# Binder designs against a bacterial TfoX C-terminal domain-containing protein

Target sequence: MHDELLSLRNLGKTSVQWLHASGIHTAADLRRLGAVSSYRAVKSRGFGASKVLLYAIEGALRDVPWQQLPAPLKEQLNRSLSDERDN

Starting binder, a 90-residue minibinder: SELLERLKRLIEAIRSLIKKRIEEGKEPYAEEVYNLVKKEFPDVNPNDFLIHVYPVFVEEDEKGNPKFVEDVSEEKLDELLEVLEFLIEQ

A model of the two together, with the target as the first chain:
């Protein structure tokens, strides 16, 4: 059985395991939730994720290496994360 | 072991680079760090490596700005090395 998440750019064995453990199983799930919500789900399960996972997911959805995401996009993601966390 | 010593040297290089970037006001989640892993362990997916490394050395203040972790416990470093050693030996 193919693992859709492993086929995505930026995602590796650990990140995919964390996503599955957080209830996120398919590329459609990841796209529906978006990077911020997916990252929060992983963090809320107690996995020791850092922002590299947030950027990895955004890049996966855009098919762009996370280390090449533009700074304004990273800033936008972080603002979204702060707004959702407090609400 | 030789693997453990290679890992320790790589982790220190990554730590130093992250610290320097944060001190210079630069984003620590950067291609330079990715490339250090790829160069040292070309058969390892750097993303599987760095997902474990960054949380050890980078935390965030209440505004979400990256902050370097100066005093990492010996226990935390040992845990990191064990995970990375397992990942490489697969």
């Amino acid at each position: 059985m193919h693992d859709e998440l492993l086929s995505l750019r930026n995602l590796g064995k650990t990140s995919v395991q964390w996503l599955h453990a957080s209830g996120i199983h398919t590329a459609a799930d990841l796209r529906r939730l978006g990077a911020v919500s997916s990252y929060r789900a992983v963090k809320s399960r107690g996995f020791g994720a850092s922002k590299v996972l947030l950027y990895a997911i955004e890049g996966a959805l855009r098919d762009v290496p996370w280390q090449q995401l533009p700074a304004p996009l990273k800033e936008q993601l972080n603002r979204s994360l702060s707004d959702e966390r407090d609400n | 072991s030789e693997l453990l010593e290679r890992l320790k040297r790589l982790i220190e290089a990554i730590r130093s680079l992250i610290k320097k970037r944060i001190e210079e006001g630069k984003e620590p989640y950067a291609e330079e760090v990715y490339n250090l892993v790829k160069k040292e362990f070309p058969d390892v997916n750097p993303n599987d490596f760095l997902i474990h490394v960054y949380p050890v050395f980078v935390e965030e203040d209440e505004k979400g700005n990256p902050k370097f972790v100066e005093d990492v416990s010996e226990e935390k470093l040992d845990e990191l090395l064990e995970v990375l050693e397992f990942l490489i030996e697969q």

All structures and binding effects described here were predicted by computation rather than measured.

## Design 1: Glu27 to Ser

With binder Glu27 swapped to Ser, predicted binding was weaker than in the starting sequence, which remained the parent. This loop glutamate had only grazed target Tyr55 and Lys74, and serine made no lasting contact. A negative charge near that lysine may have helped even without a close pairing.

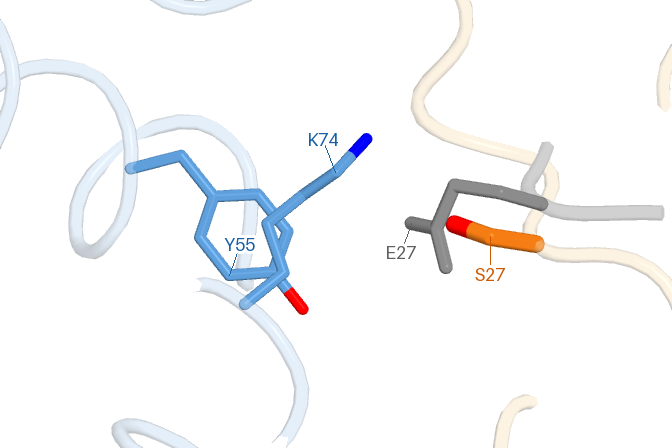
Binder Glu27 to Ser near target Tyr55 and Lys74, with the old side chain gray, the new one orange and target residues blue. Dashes in these pictures mark polar contacts in a single prediction; the text follows the consensus of the predictions, so the two can differ.

## Design 2: Leu87 to Glu

Leu87 to Glu made the binder more potent in the prediction, and this became the parent sequence. Leucine, in helix 4, had no steady hold on the target. Glutamate formed a salt bridge with target Lys13, and that pairing of opposite charges likely explained the gain.

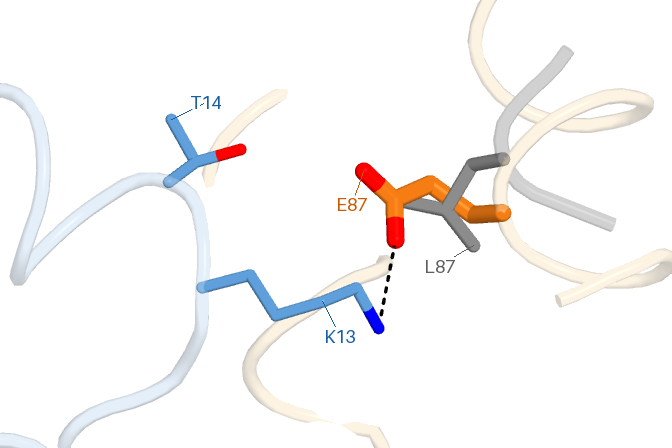
Binder Leu87 to Glu with target Lys13 and Thr14.

## Design 3: Glu27 to Asp

The modeled complex suggested that Glu27 to Asp left binding about unchanged, so the parent sequence stayed. The shorter acid turned a glancing contact into a salt bridge with target Lys74. Since both acids did better than serine, charge seemed to matter more here than the bridge itself.

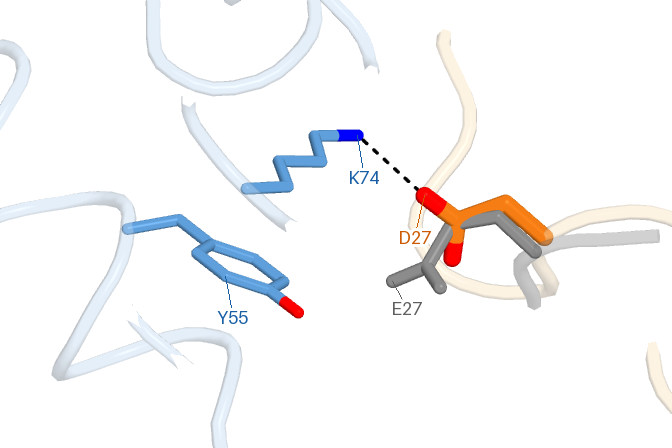
Binder Glu27 to Asp with target Tyr55 and Lys74.

## Design 4: Arg9 to Lys, Glu27 to Asp, Pro55 to Ala

This variant was predicted to bind more strongly, and all three swaps entered the parent sequence. Binder position 9, in helix 1, had no steady target contact with either residue, and Asp27 again paired with target Lys74. In helix 3, Pro55 had rested against target Gly48 and Ser50, which alanine only brushed.

Nearby, binder Asp48 settled against target Thr14 and binder Asn47 against target Trp66. Binder Ile51 left target Thr14 and Ser15, and binder His52 lost its hydrogen bond to that threonine. Removing a rigid proline may have let the helix reseat, but only Asp27 had been tried alone, so the cause remained open.

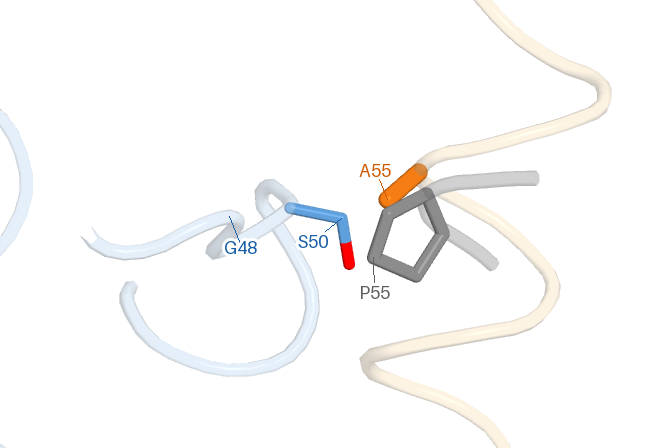
Binder Pro55 to Ala with target Gly48 and Ser50.

## Design 5: Tyr29 to Lys, Ala30 to Ser, Asp48 to His

Together these swaps were a large setback for predicted binding and were dropped. No reliable placement on the target emerged. In the parent sequence, loop residue Tyr29 had lain against target Lys51, Val52 and Tyr55, while Ala30 only skimmed target Gln67.

Binder Asp48 had hydrogen-bonded to the backbone of target Lys13, Thr14 and Ser15, at the start of a helix. Exposed backbone NH groups in such places suit a carboxylate. Losing either that acid or the aromatic ring could have been costly.

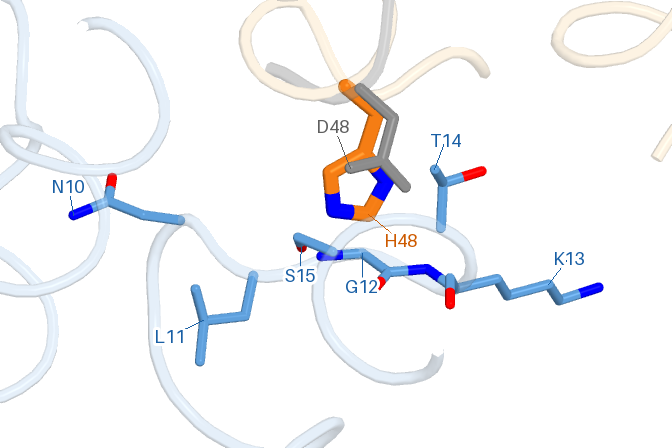
Binder Asp48 to His, laid onto the earlier design's pose, with target Asn10 through Ser15.

## Design 6: Asp48 to Glu, Leu50 to Arg

Under these swaps, computed affinity fell sharply, and neither was kept. Binder Glu48 bonded to target Gly12 and Ser15 but lacked aspartate's bonds to the Lys13 and Thr14 backbone, suggesting it was too long. In helix 3, Arg50 leaned on target Trp66, which leucine had hardly reached. Binder Tyr29 also lost contact with target Lys51 and Lys74, so the disturbance extended beyond the swapped sites.

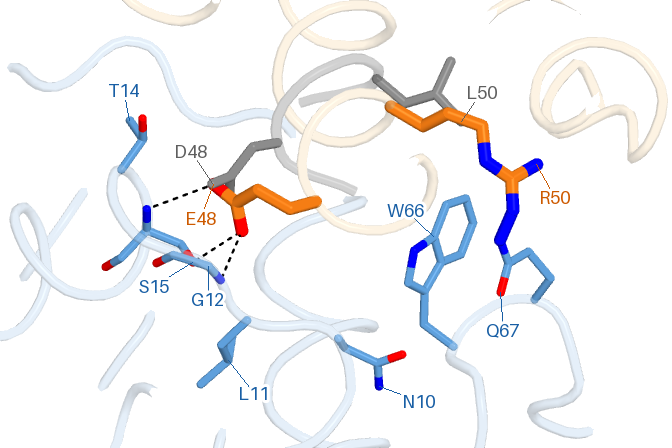
Binder Asp48 to Glu and Leu50 to Arg, with target residues including Gly12, Ser15 and Trp66.

## Design 7: Glu31 to Leu, Tyr54 to Val, Gln90 to Asp

In this variant, the predicted bond with the target was far weaker, and the parent sequence stood. Binder Glu31, in helix 2, had touched target Gln67 and hydrogen-bonded to Gln68; nonpolar leucine did neither. In helix 3, Val54 kept tyrosine's contact with target Val52 and added Ser50. The binder's last residue only grazed target Lys13 in either form. Lost polar contacts or lost aromatic bulk were both plausible causes.

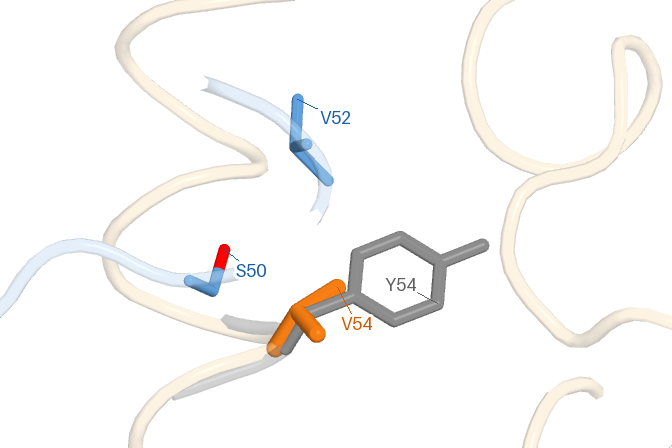
Binder Tyr54 to Val with target Ser50 and Val52.

## Design 8: Asn47 to Asp, Glu82 to Ser

These swaps rendered the binder more potent in the model, and both joined the parent sequence. In helix 3, Asp47 kept the hydrogen bond to target Trp66 and the contact with Asn10, but lost the bond to the Asn10 backbone. Binder Leu50 came to rest on target Trp66, while position 82, in helix 4, made no steady contact. A carboxylate may accept the tryptophan's NH better than an amide, though neither swap was isolated.

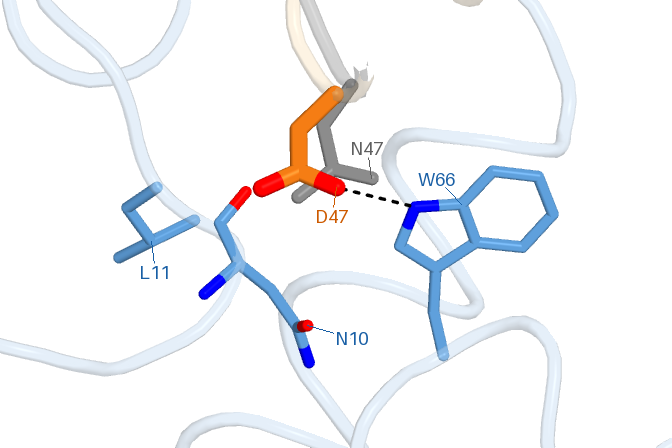
Binder Asn47 to Asp with target Asn10, Leu11 and Trp66.

## Design 9: Glu31 to Gln, Glu60 to Met, Gly64 to Ala

The model suggested little change in binding from these swaps, and they were not kept. Binder Gln31 hydrogen-bonded to target Gln67 and Gln68, preserving the polar role. In strand 1, Met60 still lay along target Lys51 but gave up glutamate's salt bridge. In strand 2, Ala64 reached target Asn78. Gains and losses may have cancelled, or each may have been small.

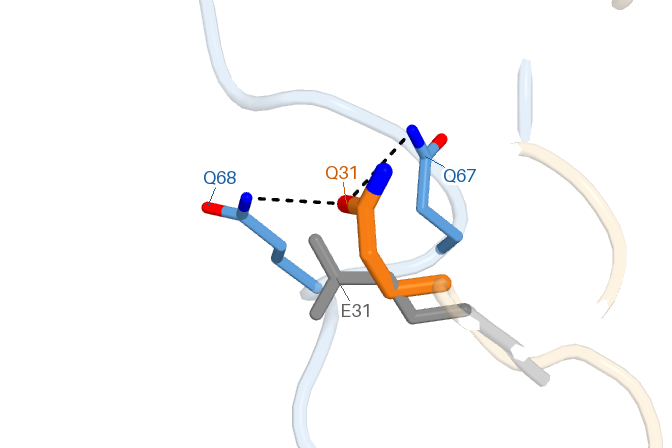
Binder Glu31 to Gln with target Gln67 and Gln68.

## Design 10: Asp47 to Phe

The Asp47 to Phe variant was expected to bind far less strongly and was discarded. The ring reached widely, touching target Leu11, Val52, Leu53 and Ala56 among others, but could not make the hydrogen bond to target Trp66. Added hydrophobic contact apparently did not replace a small polar partner.

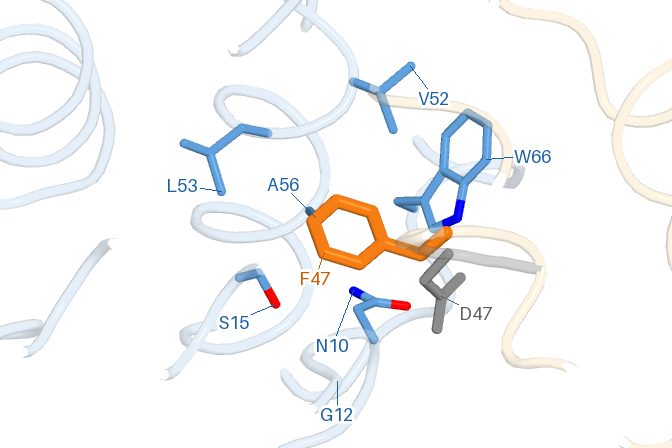
Binder Asp47 to Phe, with target residues including Asn10, Val52, Leu53 and Trp66.

## Design 11: Leu17 to Ile

Leu17 to Ile was about neutral for predicted binding, and the parent sequence stayed. Neither of these similar side chains in binder helix 1 engaged the target.

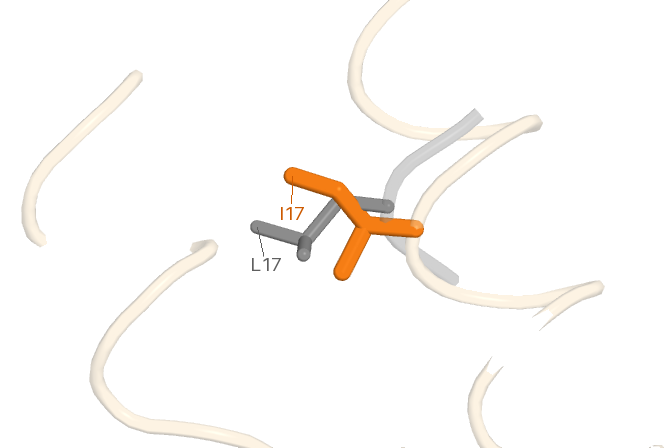
Binder Leu17 to Ile, with no target residue close enough to be drawn.

## Design 12: Asp47 to Glu, Gly64 to Ala, Glu87 to Thr

With these swaps, modeled affinity dropped steeply, and none was carried forward. Binder Glu47 touched target Asn10 and Trp66 without hydrogen-bonding to the tryptophan, so charge alone seemed insufficient. Binder Glu87 had by then been hydrogen-bonding to target Thr14, a contact the shorter threonine lost. Ala64 again met target Asn78; its presence in a neutral design made it the less likely cause.

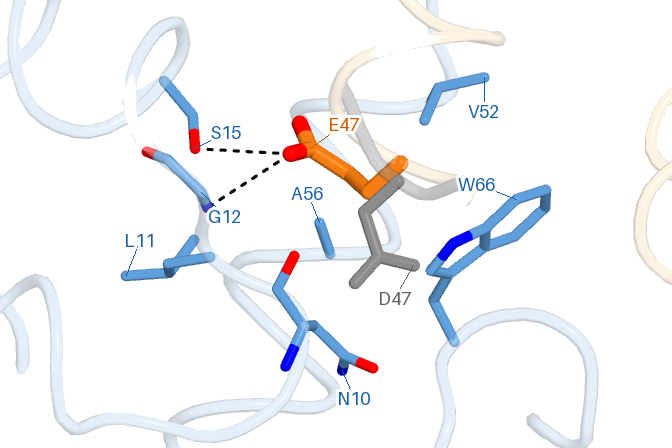
Binder Asp47 to Glu, with target residues including Asn10 and Trp66.

## Design 13: Tyr34 to Trp, Ile51 to Lys, Glu60 to Phe

Here the computed bond with the target was much weaker, and the swaps were rejected. The binder shifted position. Its Ile51, in helix 3, had nestled among target Trp18, Ala49, Val52 and Leu53, a nonpolar patch poorly suited to a charge. Lysine instead hydrogen-bonded to target Ser15 and lay against Val52, Ala56 and Trp66.

In helix 2, Trp34 barely reached target Gln67, where tyrosine had packed on it and Trp66. Phe60 lost the salt bridge to target Lys51 and moved onto Val52 and Tyr55, contacts near those binder Tyr29 gave up.

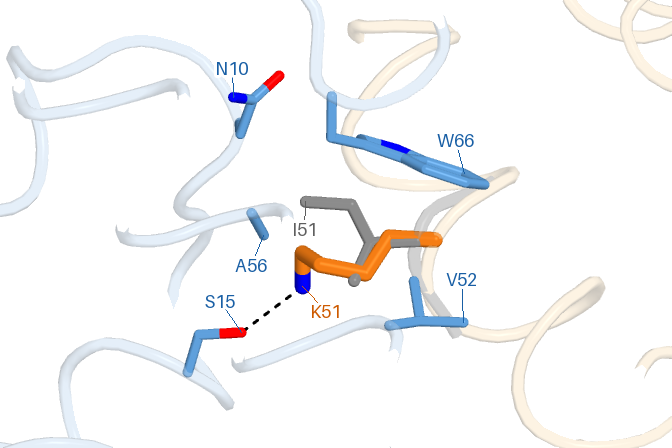
Binder Ile51 to Lys, with the old binder laid onto the new pose and target residues including Ser15, Val52 and Trp66.

## Design 14: Pro46 to Ala, Phe68 to Leu, Glu85 to Lys

These swaps made the binder more potent by prediction, and the variant became the parent sequence. None of the sites, in helix 3, strand 2 and helix 4 respectively, held a steady target contact before or after. Binder Tyr34 even lost its contact with target Trp66. The contacts did not explain the gain.

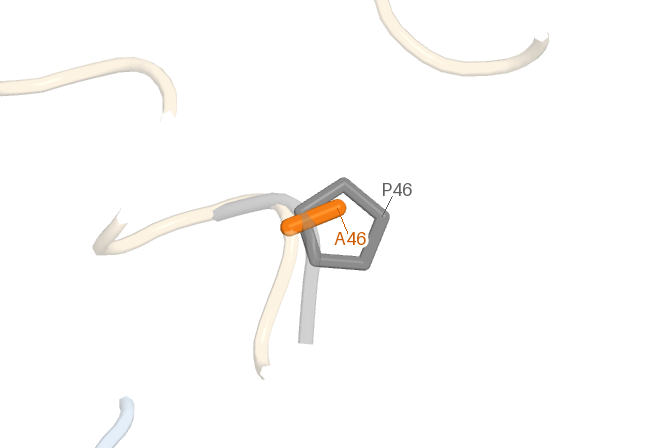
Binder Pro46 to Ala, with no target residue near enough to be shown.

## Design 15: Asp48 to Gly, Ile51 to Leu, Glu87 to Phe

The modeled complex suggested that these swaps greatly loosened binding, so they were dropped. Binder Gly48 lost all of aspartate's contacts, and Phe87 could not hydrogen-bond to target Thr14. Leu51 kept much of the packing on target Trp18, Val52 and Leu53, which made the missing acids the likelier cause.

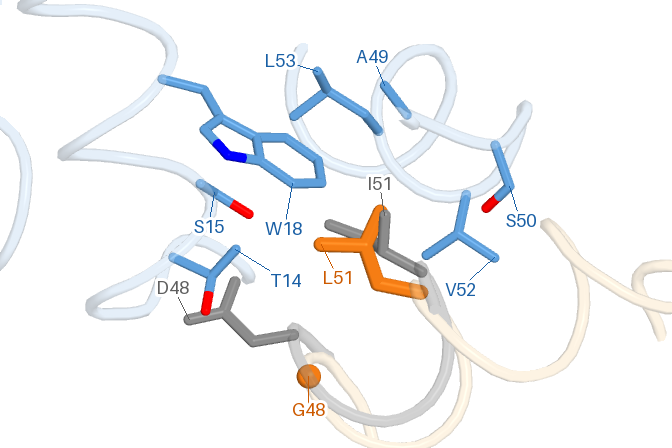
Binder Ile51 to Leu and Asp48 to Gly, with target residues including Thr14, Ser15, Trp18 and Val52.

## Design 16: Glu60 to Asp

The Glu60 to Asp variant was predicted to bind about as strongly, leaving the parent sequence in place. Glutamate had by then only been resting on target Lys51, whereas aspartate formed a salt bridge with it. As in design 9, that bridge seemed to count for little.

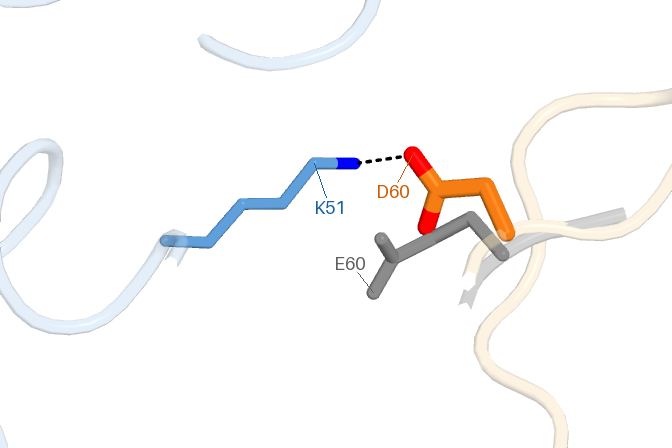
Binder Glu60 to Asp with target Lys51.

## Design 17: Asn45 to His

Asn45 to His was a roughly neutral change for computed binding and was not kept. The loop asparagine had skimmed target Leu11 and Gly12. Histidine packed on both and hydrogen-bonded to the Leu11 backbone, yet these closer contacts brought no clear benefit.

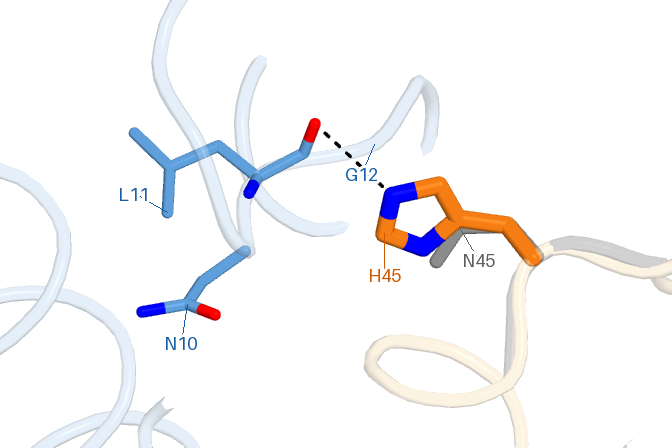
Binder Asn45 to His with target Asn10, Leu11 and Gly12.

## Design 18: Asp48 to Trp, Glu60 to Tyr, Gln90 to Trp

Under these swaps, predicted affinity went far down, and the parent sequence was retained. The model could not place the binder with confidence. Large rings had replaced the acid at the start of the target helix, the glutamate on target Lys51 and the glutamine touching target Lys13 and Thr14. Crowding at binder position 48 was plausible but not isolated.

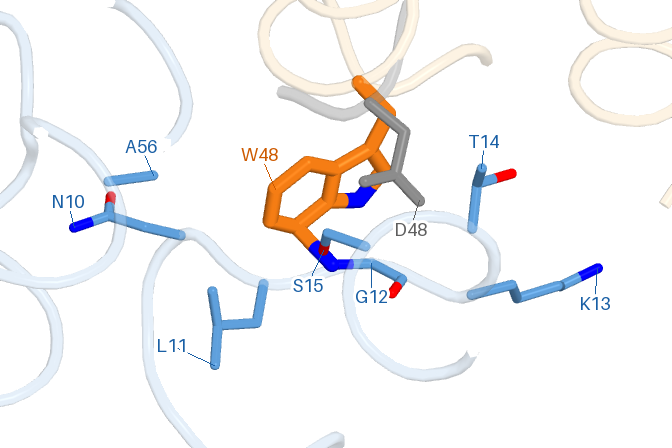
Binder Asp48 to Trp, with target residues including Gly12, Lys13, Thr14 and Ser15.

## The resulting binder

Design 14 was the best overall, with a confidently modeled interface and far better predicted binding than the start. It carried the swaps from designs 2, 4, 8 and 14.

Final sequence: SELLERLKKLIEAIRSLIKKRIEEGKDPYAEEVYNLVKKEFPDVNADDFLIHVYAVFVEEDEKGNPKLVEDVSEEKLDELLSVLKFEIEQ

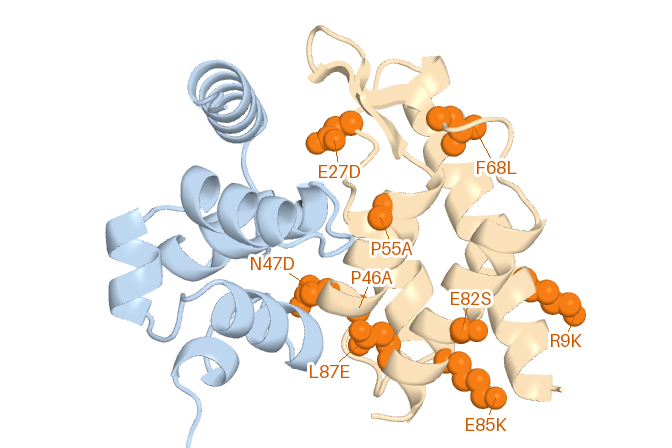
The whole final complex, with the target pale blue, the binder pale orange and side chains that differ from the start as orange spheres.

## What the target wanted from a binder

The predictions favored an interface centered on binder helix 3: Asp47 hydrogen-bonding to target Trp66, Asp48 meeting the target backbone from Lys13 to Ser15, and nonpolar Ile51 against target Trp18, Val52 and Leu53. Every design that replaced Asp48 fared far worse, although each carried other swaps too.

Around this core, they favored acids at binder position 87, near target Lys13 and Thr14, and at 27, near target Lys74. The best design also kept aromatic Tyr29 and Tyr54 on target Val52 and a polar residue at 31 facing target Gln67 and Gln68. Binder positions 17, 45 and 60 tolerated some change.

The predictions argued against a ring at binder position 47 and, less directly, against longer acids at 47 or 48 and a charge at 51. Extra contacts helped little when the short polar anchors were lost.